User: How does this antibody Fv sit on its target, mercuric reductase?

Target: MKTTTFKIEGMNCDACANTIRKLVEKEPGVRMAEVSFDERSARVLYDPQSIEEERLVDTIQKPGFRVVARG

Starting design: VH: EVQLVESGGGLVQPGGSLKLSCAASGFTSNSKSMNWVRQAPGKGLEWVARIRLMLGIPDTYYADSVKDRFTISRDDSKNTAYLQMNNLKTEDTAVYYCARALVGRGIPFEYWGQGTLVTVSS VL: QTVVTQEPSLTVSPGGTVTLTCGSSTGAVTTDDNANWVQQKPGQAPRGLIGSTNKKASGTPARFSGSLLGGKAALTLSGVQPEDEAEYYCLLFVSNLWVFGGGTKLTVL

Co-folded model of the target and the binder:
């Protein structure tokens, strides 16, 4: 299991955080995620053999958010 | 009623140590993040440190002026955050406040404590 | 290092309108800078007024509003009251750190 934290731009409301969390948690290989509106970030726990970090970026960006850093 | 209460301030010599506490009550859930902010006498506010919890993992962030000397921590069973201050300098003299959000509001400095005075003097 | 700049002092008559600004040395302030406004009256602890550019804290009077204006964060007081005399700090969230401005002393005369 691996954790990655994504810094996200475009998160303008609390509902955005819940939207991102739900989208990411639906991906096969993701065990759980937490998204913070206050911190403009998401932390994701996932299996790197089942899903790539780049797929998580794509999932976050699909509704229009931008991932500007990860670690 | 939402309250934050700082404690642990006092008089200390340069090079000494103090540990501050920020006890929270009246919040409906544990805070995801908490900030320490200080105000030197007659001066403005200065952000000191932040601790956040995501997926059970704390991350800590510090102002350059206190990095490697101060350590922020939390005990969620007591709804309390701490600031361990080591190798104190005279420029650390200030009233220290804790500040945090009400859950889900997007206003991280909504609630403040009354502050605790730290005086670093020979 | 990012510097956050505010007007040092402003004066407004009771009932008047005033706008305080909050600029960043790194460029235009956007919603991603997560601008917050904090009020401090003499001898008192600070209190939060606004976060996330324009979201009011639960105790913030309706006469306060937050916005982005001309590449800066802005706090507008419409219909200023004598009890609004205070120091107002803005702060921006930059690279996981908070940076306070120097504060604006608002005098109501």
């Amino acid at each position: 299991m691996k954790t990655t934290t994504f810094k996200i731009e475009g998160m303008n409301c609390d509902a955005c955080a819940n939207t991102i969390r739900k989208l990411v948690e639906k991906e096969p290989g993701v065990r759980m995620a937490e998204v913070s509106f206050d911190e403009r970030s998401a932390r994701v726990l996932y299996d790197p053999q089942s899903i790539e970090e780049e797929r998580l970026v794509d999932t976050i960006q699909k509704p229009g958010f931008r991932v500007v850093a990860r670690g | 009623e939402v309250q934050l209460v700082e404690s642990g301030g006092g008089l200390v010599q340069p090079g000494g140590s103090l540990k501050l506490s920020c006890a929270a009550s009246g919040f409906t859930s544990n805070s995801k993040s908490m900030n320490w902010v200080r105000q030197a006498p007659g001066k403005g506010l200065e952000w000191v440190a932040r601790i956040r919890l995501m997926l059970g993992i704390p991350d800590t962030y510090y102002a350059d002026s206190v990095k490697d000397r101060f350590t922020i921590s939390r005990d969620d069973s007591k709804n309390t955050a701490y600031l361990q201050m080591n190798n104190l300098k005279t420029e650390d003299t200030a009233v220290y406040y804790c500040a945090r959000a009400l859950v889900g509001r997007g206003i991280p400095f909504e609630y403040w404590g009354q502050g605790t005075l730290v005086t670093v003097s020979s | 290092q990012t510097v956050v700049t505010q007007e040092p002092s402003l004066t407004v008559s009771p009932g008047g309108t005033v706008t305080l600004t909050c600029g960043s040395s790194t460029g235009a302030v956007t919603t991603d800078d997560n601008a917050n406004w904090v009020q401090q009256k003499p001898g008192q602890a600070p209190r939060g007024l606004i976060g996330s550019t324009n979201k009011k804290a639960s105790g913030t009077p309706a006469r306060f509003s937050g916005s982005l204006l001309g590449g800066k964060a802005a706090l507008t007081l419409s219909g200023v009251q004598p009890e609004d005399e205070a120091e107002y700090y803005c702060l921006l969230f930059v690279s996981n750190l908070w940076v306070f401005g120097g504060g604006t002393k608002l005098t109501v005369l």

Model: The structures and binding effects here are predictions, and experiments might disagree. Numbering is sequential along each chain. Binder residues are marked heavy or light, and all others are the target's.

In CDR-H2, heavy M54 and L55 lie across the target's M32–S36 and A42–V44 strands. Heavy R50 and R52 form salt bridges with E39, heavy K32 with E34, and heavy D59 with R43. The backbone of CDR-H3 hydrogen-bonds to D38, while the light chain meets E9, G10, N12 and F37–R40.

User: Heavy I57 lies against R43 with a backbone hydrogen bond, and light F93 touches E39. What happens to affinity with heavy I57→E and light F93→L?

Model: Predicted affinity falls sharply. No reliable pose emerges, so contacts cannot explain the loss.

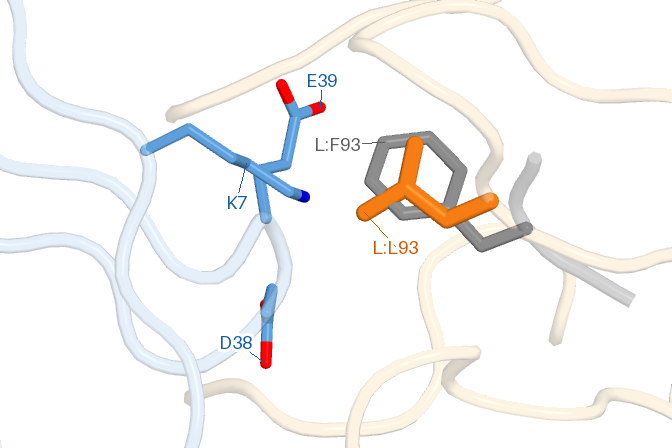
Light F93→L near target K7, D38 and E39, with the old side chain gray, the new one orange and target residues blue. Throughout, dashed lines are the polar contacts of just the one model drawn; the text goes by what most predictions agree on, which may be fewer bonds.

User: Heavy R52 contacts E39 and S41, heavy L55 covers M32–E34, R43 and V44, and light D32 meets E9 and G10. Do heavy R52→S, heavy L55→Y and light D32→E hurt binding?

Model: Yes, they badly hurt predicted binding. The placement is uncertain, and no single replacement can be blamed.

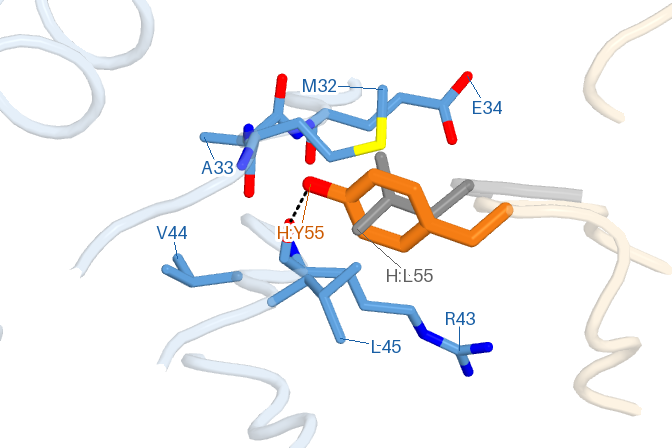
Heavy L55→Y beside target M32–E34 and R43–L45.

User: Heavy R52 also sits near the positive R43. Which way does binding move with heavy R52→V alone?

Model: Upward: predicted binding improves, making this the working design. Valine still rests against E39, giving up the salt bridge and the S41 hydrogen bond. Elsewhere, light N96 gains a hydrogen bond to K7 and light F93 leaves E39. Relief from repulsion by R43 probably outweighs the losses.

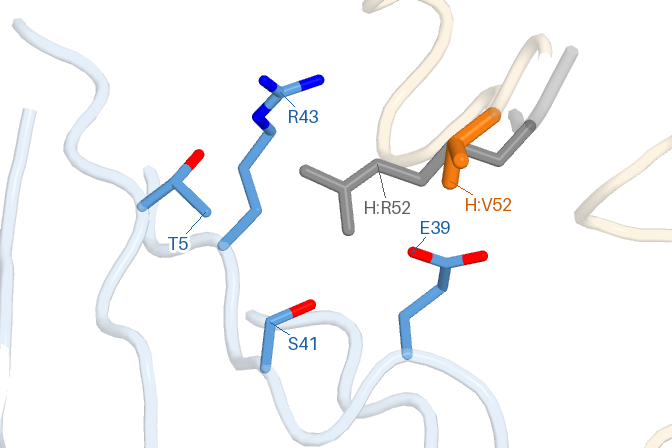
Heavy R52→V among target E39, S41 and R43.

User: Heavy I57 touches T3 and R43. Light D32 sits against the like-charged E9 while bonding to G10 and R66, and light N96 bonds to K7. How would you classify binding after heavy I57→L, light D32→N and light N96→D?

Model: Increased, by prediction, and all three carry forward. Heavy L57 keeps the same contacts. Light N32 trades its G10 and R66 bonds for a hydrogen bond to E9, and light D96 forms a salt bridge with K7. Better charge matching is plausible, though no replacement is isolated.

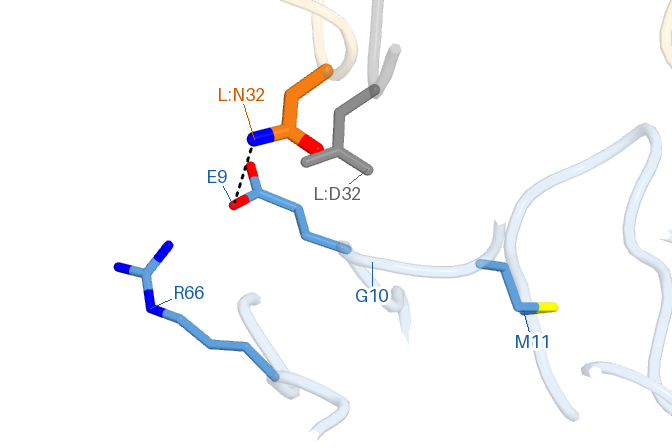
Light D32→N near target E9, G10 and R66.

User: Heavy L53 grazes E34, and light F93 now lacks a steady partner. Would heavy L53→R and light F93→R leave binding unaffected?

Model: No, binding is expected to rise, and both join the working design. Heavy R53 remains peripheral, while light R93 in CDR-L3 makes a salt bridge with E39. That pairing is the likelier cause, although the replacements come together.

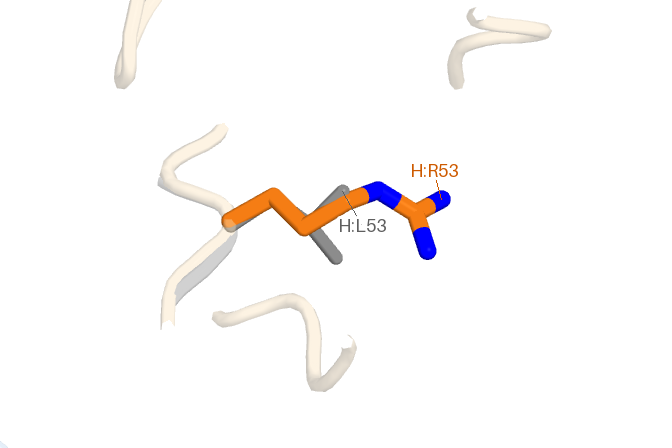
Heavy L53→R, with no target residue close enough to draw.

User: Heavy K32 pairs with E34, heavy V52 touches E39, and the heavy G106 backbone bonds to D38. What happens to affinity with heavy K32→Y, V52→E and G106→K?

Model: Computed affinity falls steeply, with no dependable pose. An acid beside E39 could be repelled, but that is conjecture.

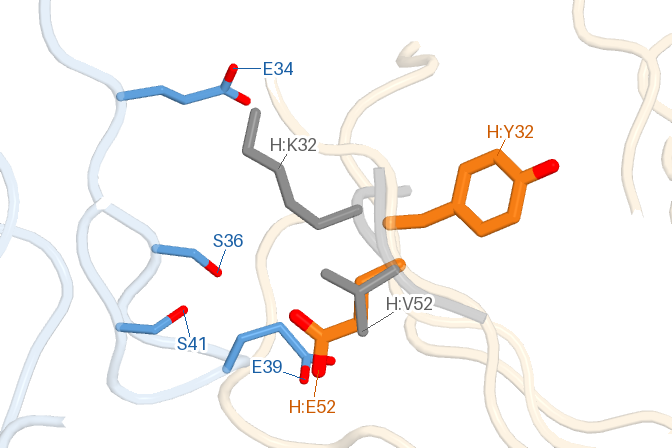
Heavy K32→Y and V52→E, laid onto the earlier pose, near target E34 and E39.

User: Heavy R50 pairs with E39, heavy L57 meets T3 and R43, and light N32 bonds to E9 and G10. Do heavy R50→K, heavy L57→I and light N32→M hurt?

Model: No, predicted binding is essentially unchanged, and the working design stays. Lysine preserves the salt bridge and isoleucine the backbone bond to R43, suggesting that similar side chains suffice. Methionine touches E9 without hydrogen bonding, and heavy G104 and R105 lose their bonds to D38.

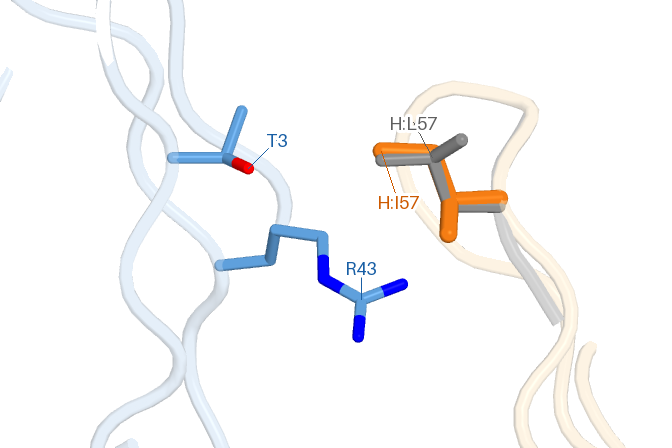
Heavy L57→I beside target T3 and R43.

User: Heavy V52 touches E39, heavy D59 pairs with R43, and light N32 meets E9 and G10. Which way does binding go with heavy V52→R, heavy D59→Y and light N32→H?

Model: Downward: modelled binding deteriorates greatly. The pose is unresolved, but restoring a positive charge near R43 while removing its acidic partner may be costly.

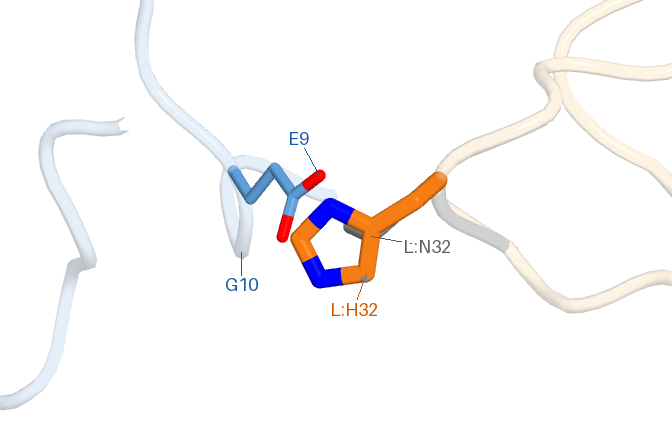
Light N32→H, laid onto the earlier pose, near target E9 and G10.

User: Heavy M54 spans E34–S36, A42 and R43, while heavy P58 brushes R43 and heavy I107 brushes D38. How would you classify binding with heavy M54→H, P58→A and I107→T?

Model: Greatly decreased, in the prediction. Histidine may fit the strands less well than flexible methionine, but there is no trustworthy pose to confirm it.

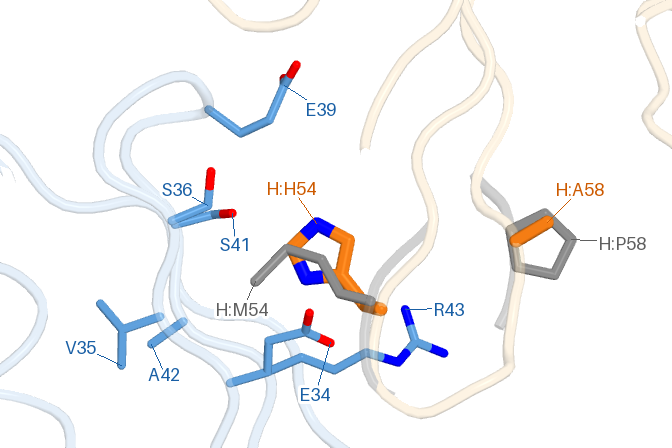
Heavy M54→H and P58→A near target E34–S36 and S41–R43.

User: Heavy G106 bonds to D38 through its backbone. Is it true that heavy G106→R would leave binding unaffected?

Model: No, predicted binding drops sharply. Arginine reaches D14 for a salt bridge and leans on D38, but the backbone bonds from heavy positions 104 and 106 to D38 disappear, as does heavy S33's contact with E39. Glycine probably permits a close loop approach that a long side chain disrupts.

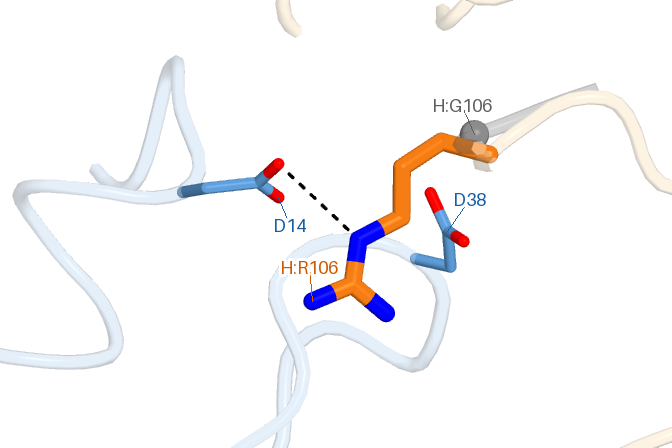
Heavy G106→R near target D14 and D38, with the old binder laid onto the new pose.

User: Heavy S33 hydrogen-bonds to E39, and light K55 bonds to the N12 backbone and rests on F37. What happens to affinity with heavy S33→L and light K55→R?

Model: Predicted affinity holds steady, so the working design stands. Leucine touches E39 without the hydrogen bond, and arginine repeats lysine's contacts, apparently an even exchange overall.

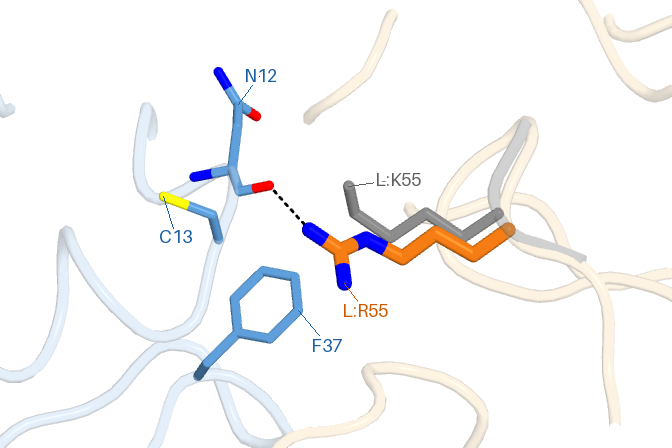
Light K55→R beside target N12, C13 and F37.

User: Heavy P58 only skims R43. Does heavy P58→Y hurt when combined with those same replacements, heavy S33→L and light K55→R?

Model: No, the combination helps predicted binding, and all three carry forward. Light R55 holds N12 and F37, while heavy L33 hardly reaches E39. Comparison with the previous trial credits heavy Y58 in this setting, yet it too only skims R43, so its contacts do not explain the gain.

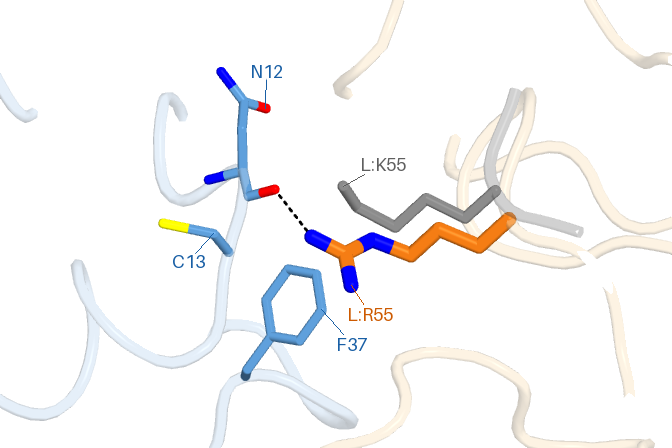
Light K55→R with target N12, C13 and F37.

User: Heavy R53 grazes E34, heavy Y58 grazes R43, and heavy D59 pairs with R43. How would you classify binding after heavy R53→H, Y58→R and D59→T?

Model: Decreased, as modelled. Histidine stays marginal, arginine finds no lasting partner, and threonine offers R43 a hydrogen bond in place of the salt bridge. Weaker attraction to R43 may be responsible.

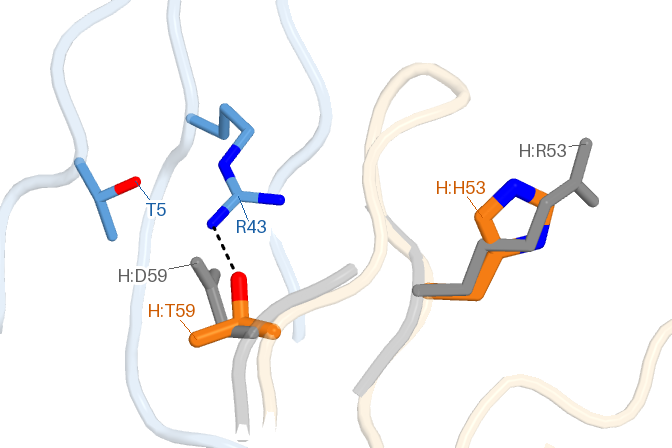
Heavy D59→T and R53→H with target T5 and R43.

User: Heavy L55 covers M32–E34, R43 and V44, the heavy R105 backbone bonds to D38, and heavy I107 brushes D38. Would heavy L55→R, R105→W and I107→K leave binding unaffected?

Model: No, a large drop is predicted. Heavy R55 loses A33 and V44, tryptophan lies against S36, D38 and E39 without the backbone bond, and lysine makes no stable contact. Poorer strand packing and a looser hold on D38 could both contribute.

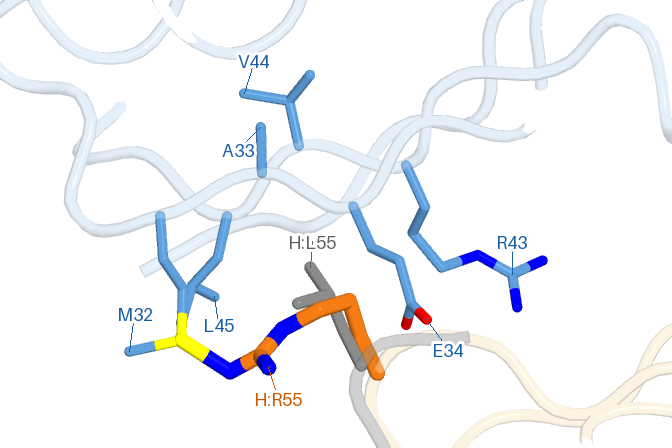
Heavy L55→R against target M32–E34 and R43–L45.

User: Heavy L57 meets T3 and R43, heavy R105 bonds to D38, and light R93 pairs with E39. What happens to affinity with heavy L57→E, heavy R105→F and light R93→Y?

Model: Expected affinity falls a long way. Glutamate keeps T3 and the backbone bond but stops packing against R43. Phenylalanine lies on S36 and E39, and tyrosine turns to R40. These contacts seem not to repay the lost D38 bonds and E39 salt bridge.

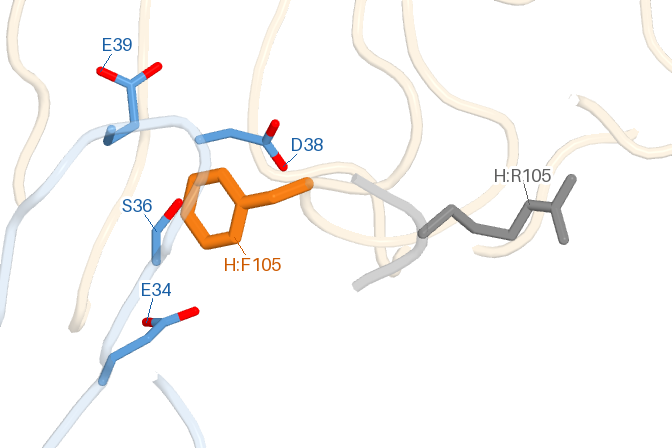
Heavy R105→F near target S36, D38 and E39, with the old binder laid onto the new pose.

User: Heavy M54 spans both strands, heavy G106 bonds to D38, and light R93 pairs with E39. In which direction do heavy M54→I, heavy G106→K and light R93→Y move binding?

Model: Downward: computed binding deteriorates severely. Isoleucine loses packing with V35, S36, A42 and R43, lysine scarcely reaches D14 or D38, and tyrosine exchanges E39 for R40. Losing glycine may again matter, though each replacement sacrifices something.

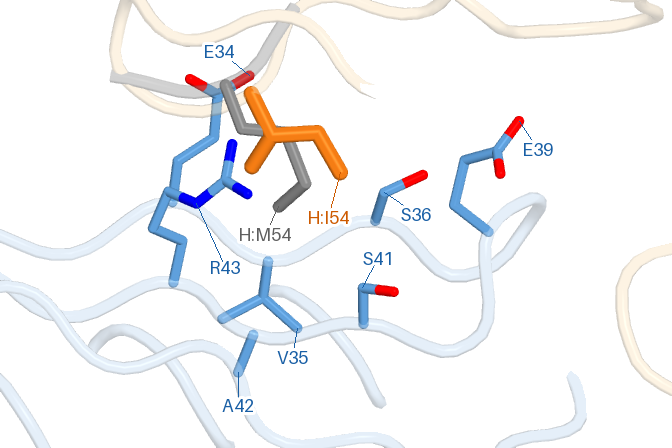
Heavy M54→I near target E34–S36, E39 and S41–R43.

User: Heavy L55 lies across the strands, light N34 lightly contacts D38 and R40, and light R93 pairs with E39. Do heavy L55→I, light N34→S and light R93→Y hurt?

Model: Yes, predicted binding suffers heavily, and no credible pose is available to explain it. Every variant with light Y93 fares poorly, but always alongside other replacements.

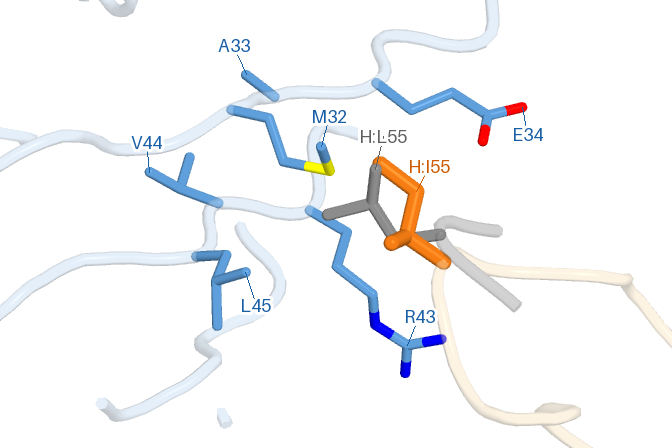
Heavy L55→I, laid onto the earlier pose, near target M32–E34 and R43–L45.

User: Which design comes out best, and what does this target want?

Model: The best carries heavy S33→L, R52→V, L53→R, I57→L and P58→Y, with light D32→N, K55→R, F93→R and N96→D. Its interface is confidently modelled, and its predicted binding is far better than the start's.

Final design: VH: EVQLVESGGGLVQPGGSLKLSCAASGFTSNSKLMNWVRQAPGKGLEWVARIVRMLGLYDTYYADSVKDRFTISRDDSKNTAYLQMNNLKTEDTAVYYCARALVGRGIPFEYWGQGTLVTVSS VL: QTVVTQEPSLTVSPGGTVTLTCGSSTGAVTTNDNANWVQQKPGQAPRGLIGSTNRKASGTPARFSGSLLGGKAALTLSGVQPEDEAEYYCLLRVSDLWVFGGGTKLTVL

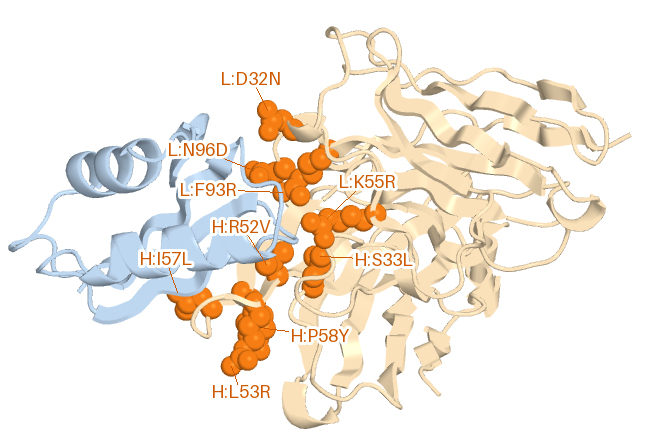
The final complex, with the target pale blue, the binder pale orange and side chains that differ from the start as orange spheres.

The predictions favor nonpolar side chains on the target's strands: methionine at heavy 54, leucine at heavy 55, and leucine or isoleucine at heavy 57. Around them, they favor matched charges: heavy K32 for E34, heavy D59 for R43, light D96 for K7, and positive residues at heavy 50 and light 93 for E39. Valine suits heavy 52, a neutral residue suits light 32, and tyrosine helps at heavy 58 for unclear reasons.

They disfavor like charges beside R43 or E9, and long side chains at heavy 106, where glycine appears to keep the CDR-H3 backbone against D38. The evidence is most direct at heavy 52, 58 and 106, while the other preferences rest on contacts and combined replacements.